Q: What are the target and the starting binder?

The target is YehS, an uncharacterized Escherichia coli protein: MLSNDILRSVRYILKANNNDLVRILALGNVEATAEQIAVWLRKEDEEGFQRCPDIVLSSFLNGLIYEKRGKDESAPALEPERRINNNIVLKKLRIAFSLKTDDILAILTEQQFRVSMPEITAMMRAPDHKNFRECGDQFLRYFLRGLAARQHVKKG

The starting design is a 67-residue minibinder: SEEADEDRFEFELTMPLWGLMADYFRGRLEAPNSGMSPAERRRVARAYRAWVAYRRRKFDEYVARNQ

Backbone model:
């Protein structure tokens, strides 16, 4: 998926305003203005659209991990990936939202997306693992939609 | 007890995360045609070792408090 689309989806999940996104991105060690955030939230067919760099999305998701889970000063610094893919996005969102693999299965099942536990487990493996599975765009879209539905209705 | 169940849940959620971070950096070190400079390779190797050590420490702490 395009990094702009993922950023818009996460903003929706969080019910965040642009200043919230600036703050989260700063936790990931990237400074941006609310105006730059607004540009990255534009759809591809909107005037003034600019592609959100992969490193910006990766840094934002690291900032989200810090916000949701707290920062352990004894832990190594999270380093942003220079190239991001759907598997990395899924892994970082799993971490940020404290999701077990069976939570991911439940989210997809609620969205009527058919997937098995072995397939989800395979998406969490390192890319060089023999059983590694790419996280497809359809899977990620339904996951983001289902995560939003859960976050908007249920508060833990 | 409920406190022990909550501690086990937190451990089970986070231990794989720290392993995934170590795996990410190991993958960068082992990738063919990575294009990493020697200095960047050293930094990535330090990050890998740091995550391995952090994961080991959190595991040992968990075991110690659940004896």
């Amino acid at each position: 998926m395009l990094s702009n689309d993922i950023l818009r989806s996460v903003r929706y999940i969080l019910k965040a305003n642009n200043n919230d996104l600036v703050r989260i991105l700063a936790l990931g060690n990237v400074e941006a203005t609310a105006e730059q955030i607004a540009v990255w939230l534009r759809k591809e067919d909107e005037e003034g659209f600019q592609r959100c760099p992969d490193i910006v999305l990766s840094s934002f998701l690291n900032g989200l991990i810090y916000e949701k889970r707290g920062k352990d000063e004894s832990a190594p610094a999270l380093e942003p990936e220079r190239r991001i893919n759907n598997n990395i996005v899924l892994k970082k969102l799993r971490i940020a939202f404290s999701l077990k693999t069976d939570d991911i299965l439940a989210i997809l099942t609620e969205q009527q997306f058919r997937v098995s536990m072995p397939e989800i487990t395979a998406m969490m493996r390192a890319p060089d693992h023999k059983n590694f599975r790419e996280c497809g765009d359809q899977f990620l879209r339904y996951f983001l939609r289902g995560l939003a539905a859960r976050q908007h209705v249920k508060k833990g | 007890s409920e406190e022990a169940d909550e501690d086990r849940f937190e451990f089970e959620l986070t231990m794989p995360l720290w392993g995934l971070m170590a795996d990410y950096f190991r993958g960068r070190l082992e990738a063919p045609n990575s294009g990493m400079s020697p200095a960047e390779r050293r930094r990535v190797a330090r990050a890998y070792r740091a995550w391995v050590a952090y994961r080991r420490r959190k595991f040992d702490e968990y075991v110690a408090r659940n004896q």

Where do they meet?

A: Binder helix 1 lies against target Ile95, Ser98, Leu99 and Lys100 and forms a salt bridge with target Arg69. Helices 1 and 2 together hold a target loop running from Asp72 to Arg82. These structures and all the binding changes are computed, not measured. Each design is compared with the template, the best design so far.

Q: What does Trp51 to Ile do in binder helix 2?

A: Computed binding goes down. Tryptophan rests against target Pro76 and Leu78, but the isoleucine design cannot be placed reliably, so its contacts are unknown. The start remains the template.

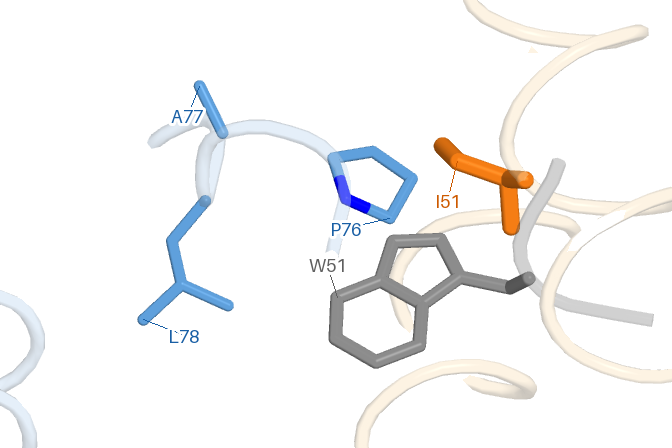
Trp51 to Ile, with the old side chain gray, the new one orange, and target Pro76, Ala77 and Leu78 blue. The close-ups each come from a single predicted structure, whose polar contacts are dashed; the description keeps to bonds found in a majority of the models.

Q: What about Asp5 to Glu, Phe9 to His and Met21 to Gln together, in helix 1?

A: They bring a large predicted gain and become part of the template. Gln21 keeps methionine's contact with target Leu78 and adds a hydrogen bond to the backbone of Glu79. His9 lies against target Lys100 as phenylalanine does, and Glu5 just grazes that lysine. The new bond may help, but no substitution can be credited alone.

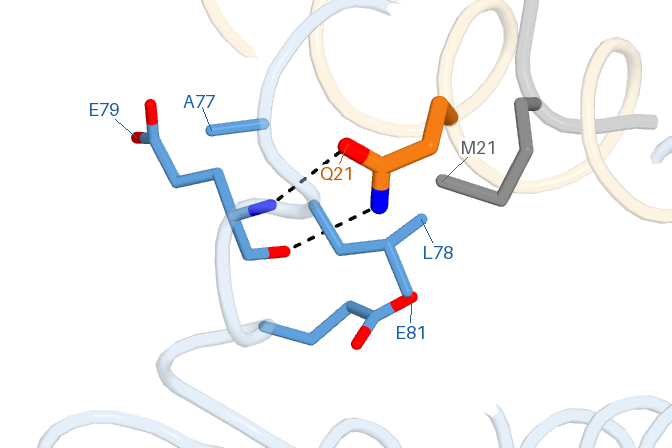
Met21 to Gln beside target Ala77, Leu78, Glu79 and Glu81.

Q: And Arg43 to Lys, in helix 2?

A: The modelled interaction gets much weaker, so arginine stays. Its salt bridge with target Glu79 disappears, and lysine, despite the same charge, finds no stable partner. Binder Pro16 and Tyr24 also lose contacts, so the bridge may not be the cause.

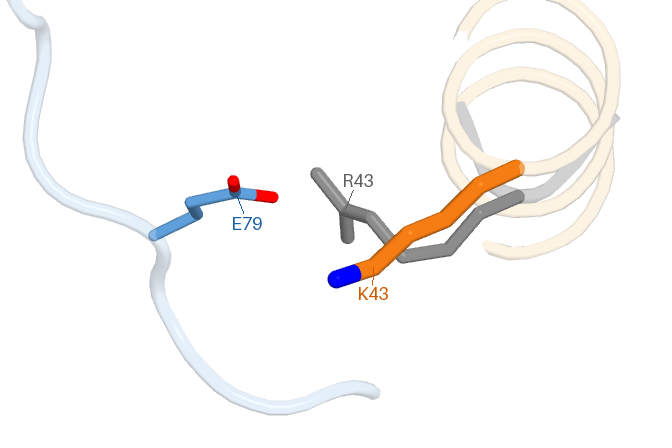
Arg43 to Lys near target Glu79.

Q: How does Gln21 to Tyr fare?

A: It gives a large predicted loss, and Gln21 is kept. The tyrosine design has no dependable placement. Possibly the rigid ring cannot fit beside target Leu78, where the flexible methionine and glutamine both do.

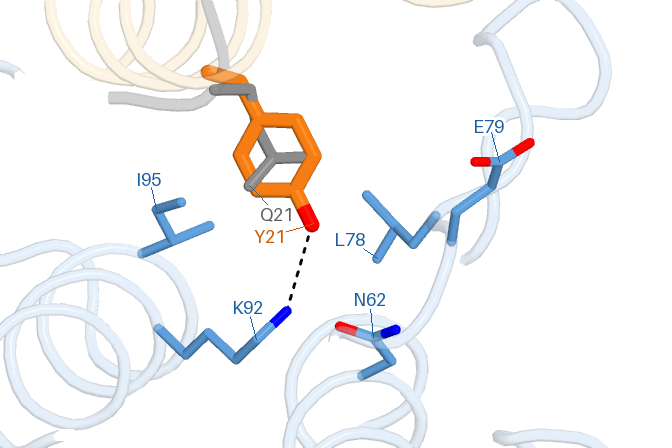
Gln21 to Tyr, with the old binder laid onto the new pose, near target Asn62, Leu78, Glu79, Lys92 and Ile95.

Q: What happens with Trp51 to Ala?

A: Computed binding goes up sharply, making this the template. Alanine only brushes target Pro76 and gives up Leu78, but helix 1 gains contacts: Trp18 with target Pro76, Leu17 with target Ile65, and Glu12, through a backbone hydrogen bond, with target Arg94. A very small side chain may let the binder settle in a way that tryptophan and branched isoleucine do not.

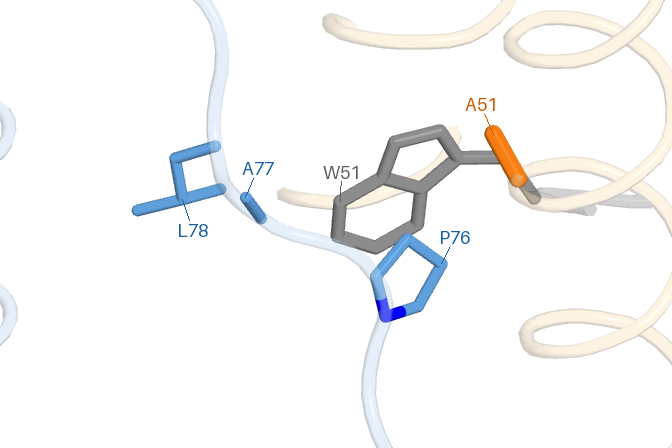
Trp51 to Ala beside target Pro76, Ala77 and Leu78.

Q: And Ala53 to Glu, also in helix 2?

A: This is expected to reduce affinity and is dropped. Neither residue holds a contact with the target. A salt bridge appears between binder Glu40 and target Arg82, so the contacts do not explain the loss.

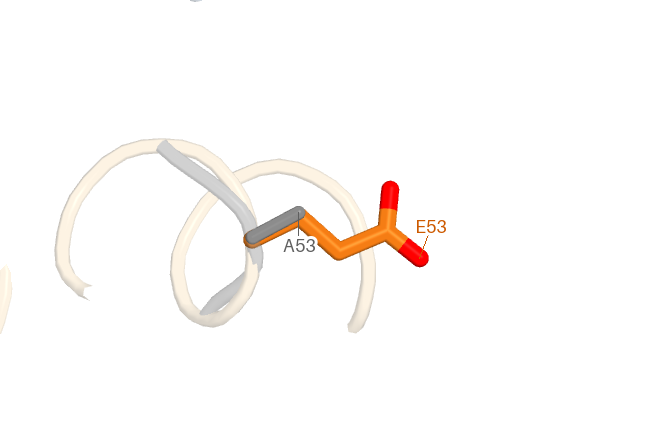
Ala53 to Glu, with no target residue close enough to draw.

Q: What does Tyr24 to Gln do in helix 1?

A: It yields a slight predicted gain and is carried forward. Both residues lie against target Glu81, but the hydrogen bond moves from the target backbone at Arg82 to that at Glu79. A smaller, flexible amide may suit this loop a little better.

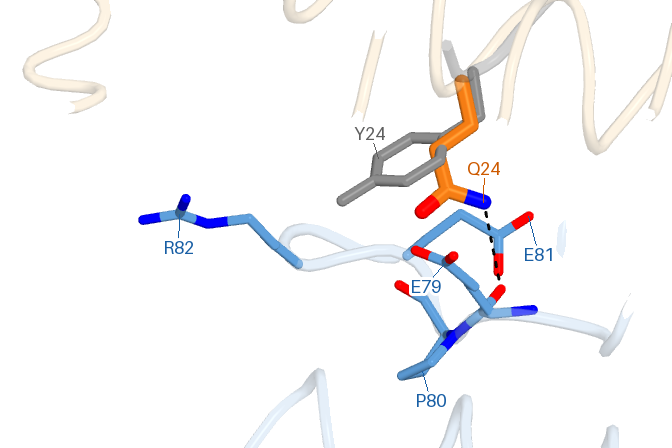
Tyr24 to Gln beside target Glu79, Pro80, Glu81 and Arg82.

Q: How about Pro16 to Leu, in the same helix?

A: The modelled interaction gets slightly stronger, and Leu16 joins the template. Proline hardly reaches target Arg94 and Ile95, whereas leucine sits against both and Lys91. Binder His9 gains a hydrogen bond to target Ser98, and binder Glu12 trades its backbone bond for a salt bridge with Arg94, though binder Leu20 loses some packing. Leucine probably fills the space better and may steady the helix.

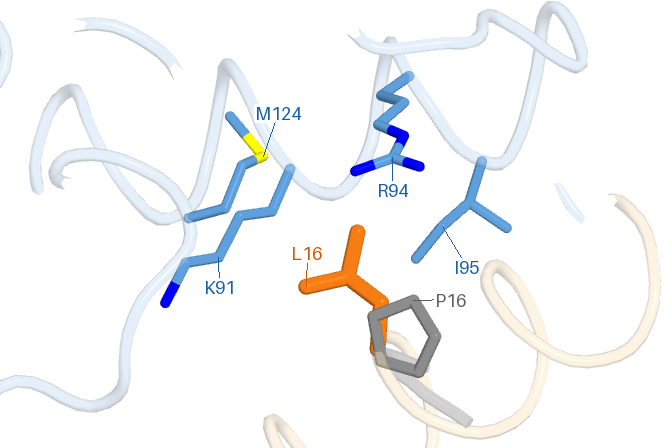
Pro16 to Leu among target Lys91, Arg94, Ile95 and Met124.

Q: What comes of Arg43 to Thr?

A: Computed binding is about the same, and the template stands. The salt bridge to target Glu79 is lost, while binder Leu20 regains target Ile88 and Lys92. In this template the bridge appears dispensable.

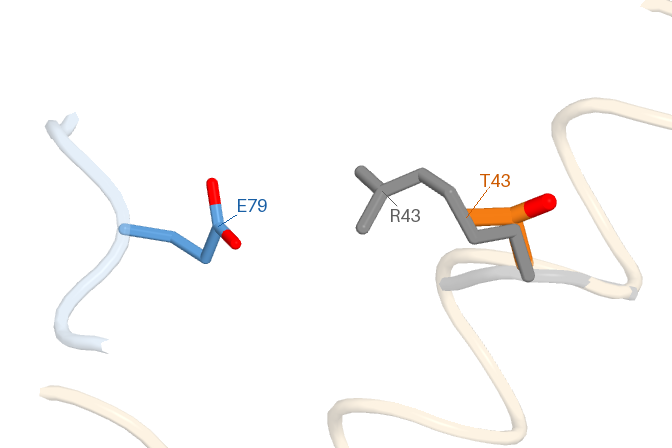
Arg43 to Thr near target Glu79.

Q: And Leu20 to Tyr, in helix 1?

A: The result is a predicted loss, so leucine stays. Leucine touches target Lys91; tyrosine instead meets Ile88 and Lys92 and hydrogen bonds to Glu81. Meanwhile binder Glu12, Leu13 and Leu16 each lose an interaction with the target helix, suggesting that the ring makes its contacts at its neighbours' expense.

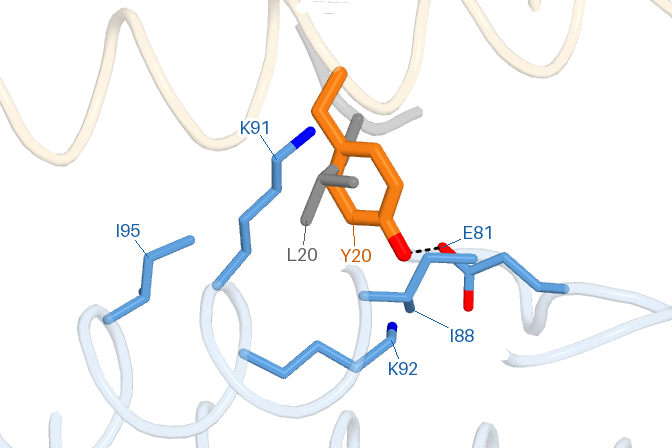
Leu20 to Tyr among target Glu81, Ile88, Lys91, Lys92 and Ile95.

Q: What about Tyr54 to Arg, in helix 2?

A: Predicted affinity hardly moves, and tyrosine is retained. A salt bridge replaces the hydrogen bond to target Asp72, and contact with Ala75 and Pro76 persists. Binder positions 54 and 57 both let go of target Ser74, which may offset the charge pairing.

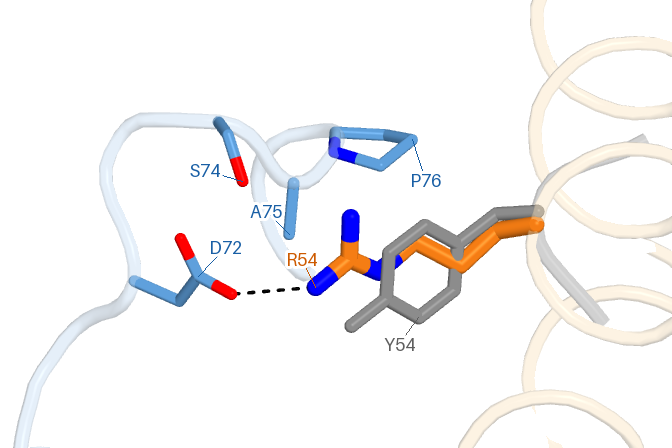
Tyr54 to Arg beside target Asp72, Ser74, Ala75 and Pro76.

Q: How does Leu16 to Ile compare?

A: The modelled interaction is essentially unchanged, so Leu16 remains. Isoleucine covers the same target residues, Lys91, Arg94 and Ile95, and this spot seems to accept either aliphatic shape.

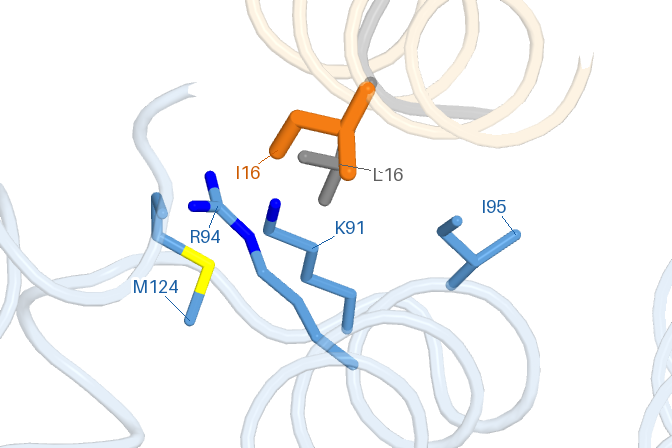
Leu16 to Ile among target Lys91, Arg94, Ile95 and Met124.

Q: And Arg43 to Asn?

A: No real change in affinity is expected, and the template keeps arginine. Asparagine gives up target Glu79, while binder Glu5 gains a salt bridge with target Lys100. Since threonine and asparagine both do without Glu79, that missing bridge alone cannot readily explain the lysine result, which comes from an earlier template.

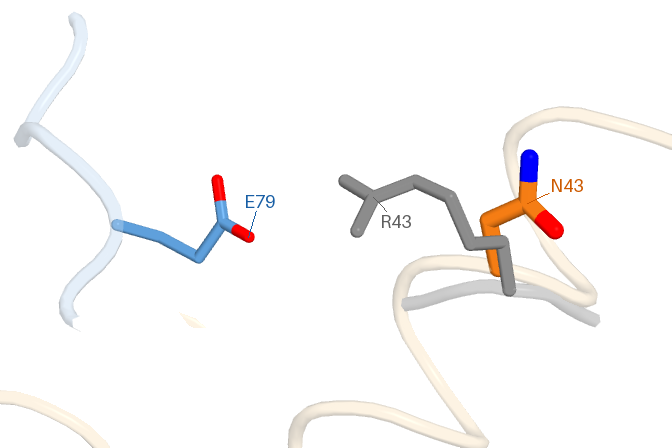
Arg43 to Asn near target Glu79.

Q: What does Lys58 to Tyr do in helix 2?

A: Computed binding stays level, and the substitution is not adopted. Lysine only skims target Asp72 and tyrosine makes no lasting contact, so this position seems peripheral.

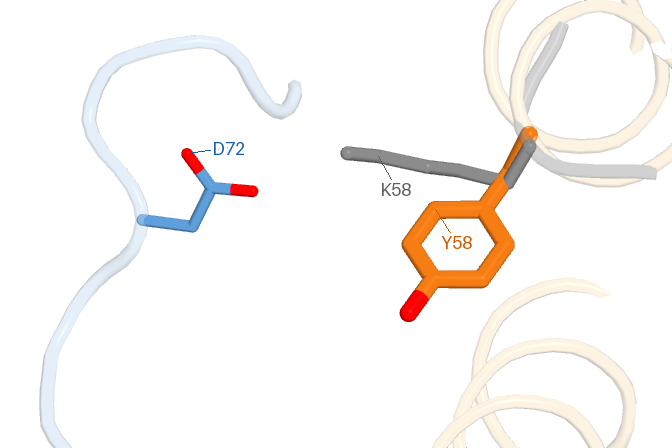
Lys58 to Tyr near target Asp72.

Q: What about Trp18 to Tyr and Phe25 to Leu in helix 1, with Tyr54 to Phe?

A: Together they leave predicted affinity about even, and the template is unchanged. Tyr18 keeps target Pro76 and Leu78 and adds a hydrogen bond to the Pro76 backbone. Leu25 still meets target Glu79. Phe54, lacking the hydroxyl, loses the bond to target Asp72, and contact with Ser74 goes too. Gains and losses may cancel, but they cannot be separated here.

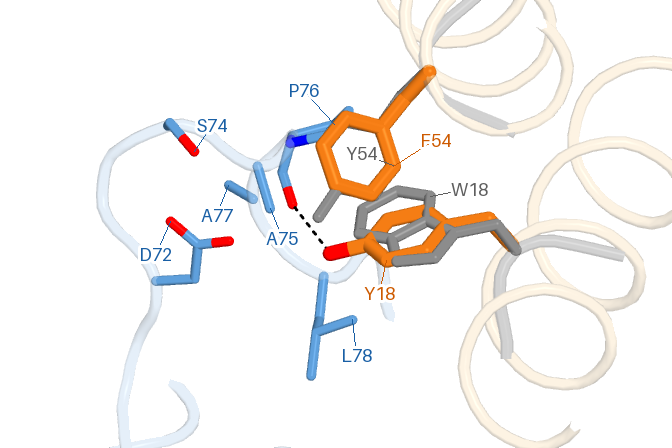
Tyr54 to Phe and Trp18 to Tyr along target Asp72 and Ser74 through Leu78.

Q: Which design is best overall?

A: The one carrying Glu5, His9, Leu16, Gln21, Gln24 and Ala51. It shows a large predicted gain over the start, and its interface is modelled with confidence.

Its sequence is: SEEAEEDRHEFELTMLLWGLQADQFRGRLEAPNSGMSPAERRRVARAYRAAVAYRRRKFDEYVARNQ

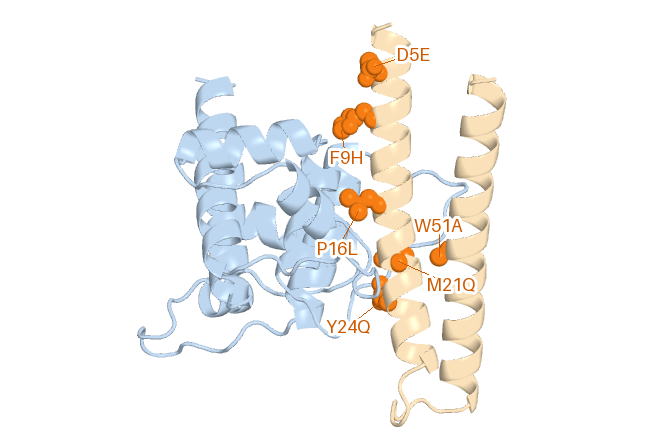
The final complex, with the target pale blue, the binder pale orange, and side chains that differ from the start as orange spheres.

Q: So what does this target want from a binder?

A: The predictions favor an aliphatic face on helix 1, with Leu13, Leu17, Leu20 and leucine or isoleucine at 16 covering the target around Lys91 and Ile95. Alongside it, binder Glu10 and Glu12 pair with target Arg69 and Arg94, and His9 hydrogen bonds to target Ser98.

At the target loop, they favor glutamines at binder positions 21 and 24 to bond with the Glu79 backbone, an aromatic residue at 18 over Pro76 and Leu78, and a large side chain at 54 against Ala75 and Pro76. Binder position 51 does best as a small alanine.

They disfavor tyrosine at 20 or 21, tryptophan or isoleucine at 51, glutamate at 53 and, at least in one template, lysine at 43.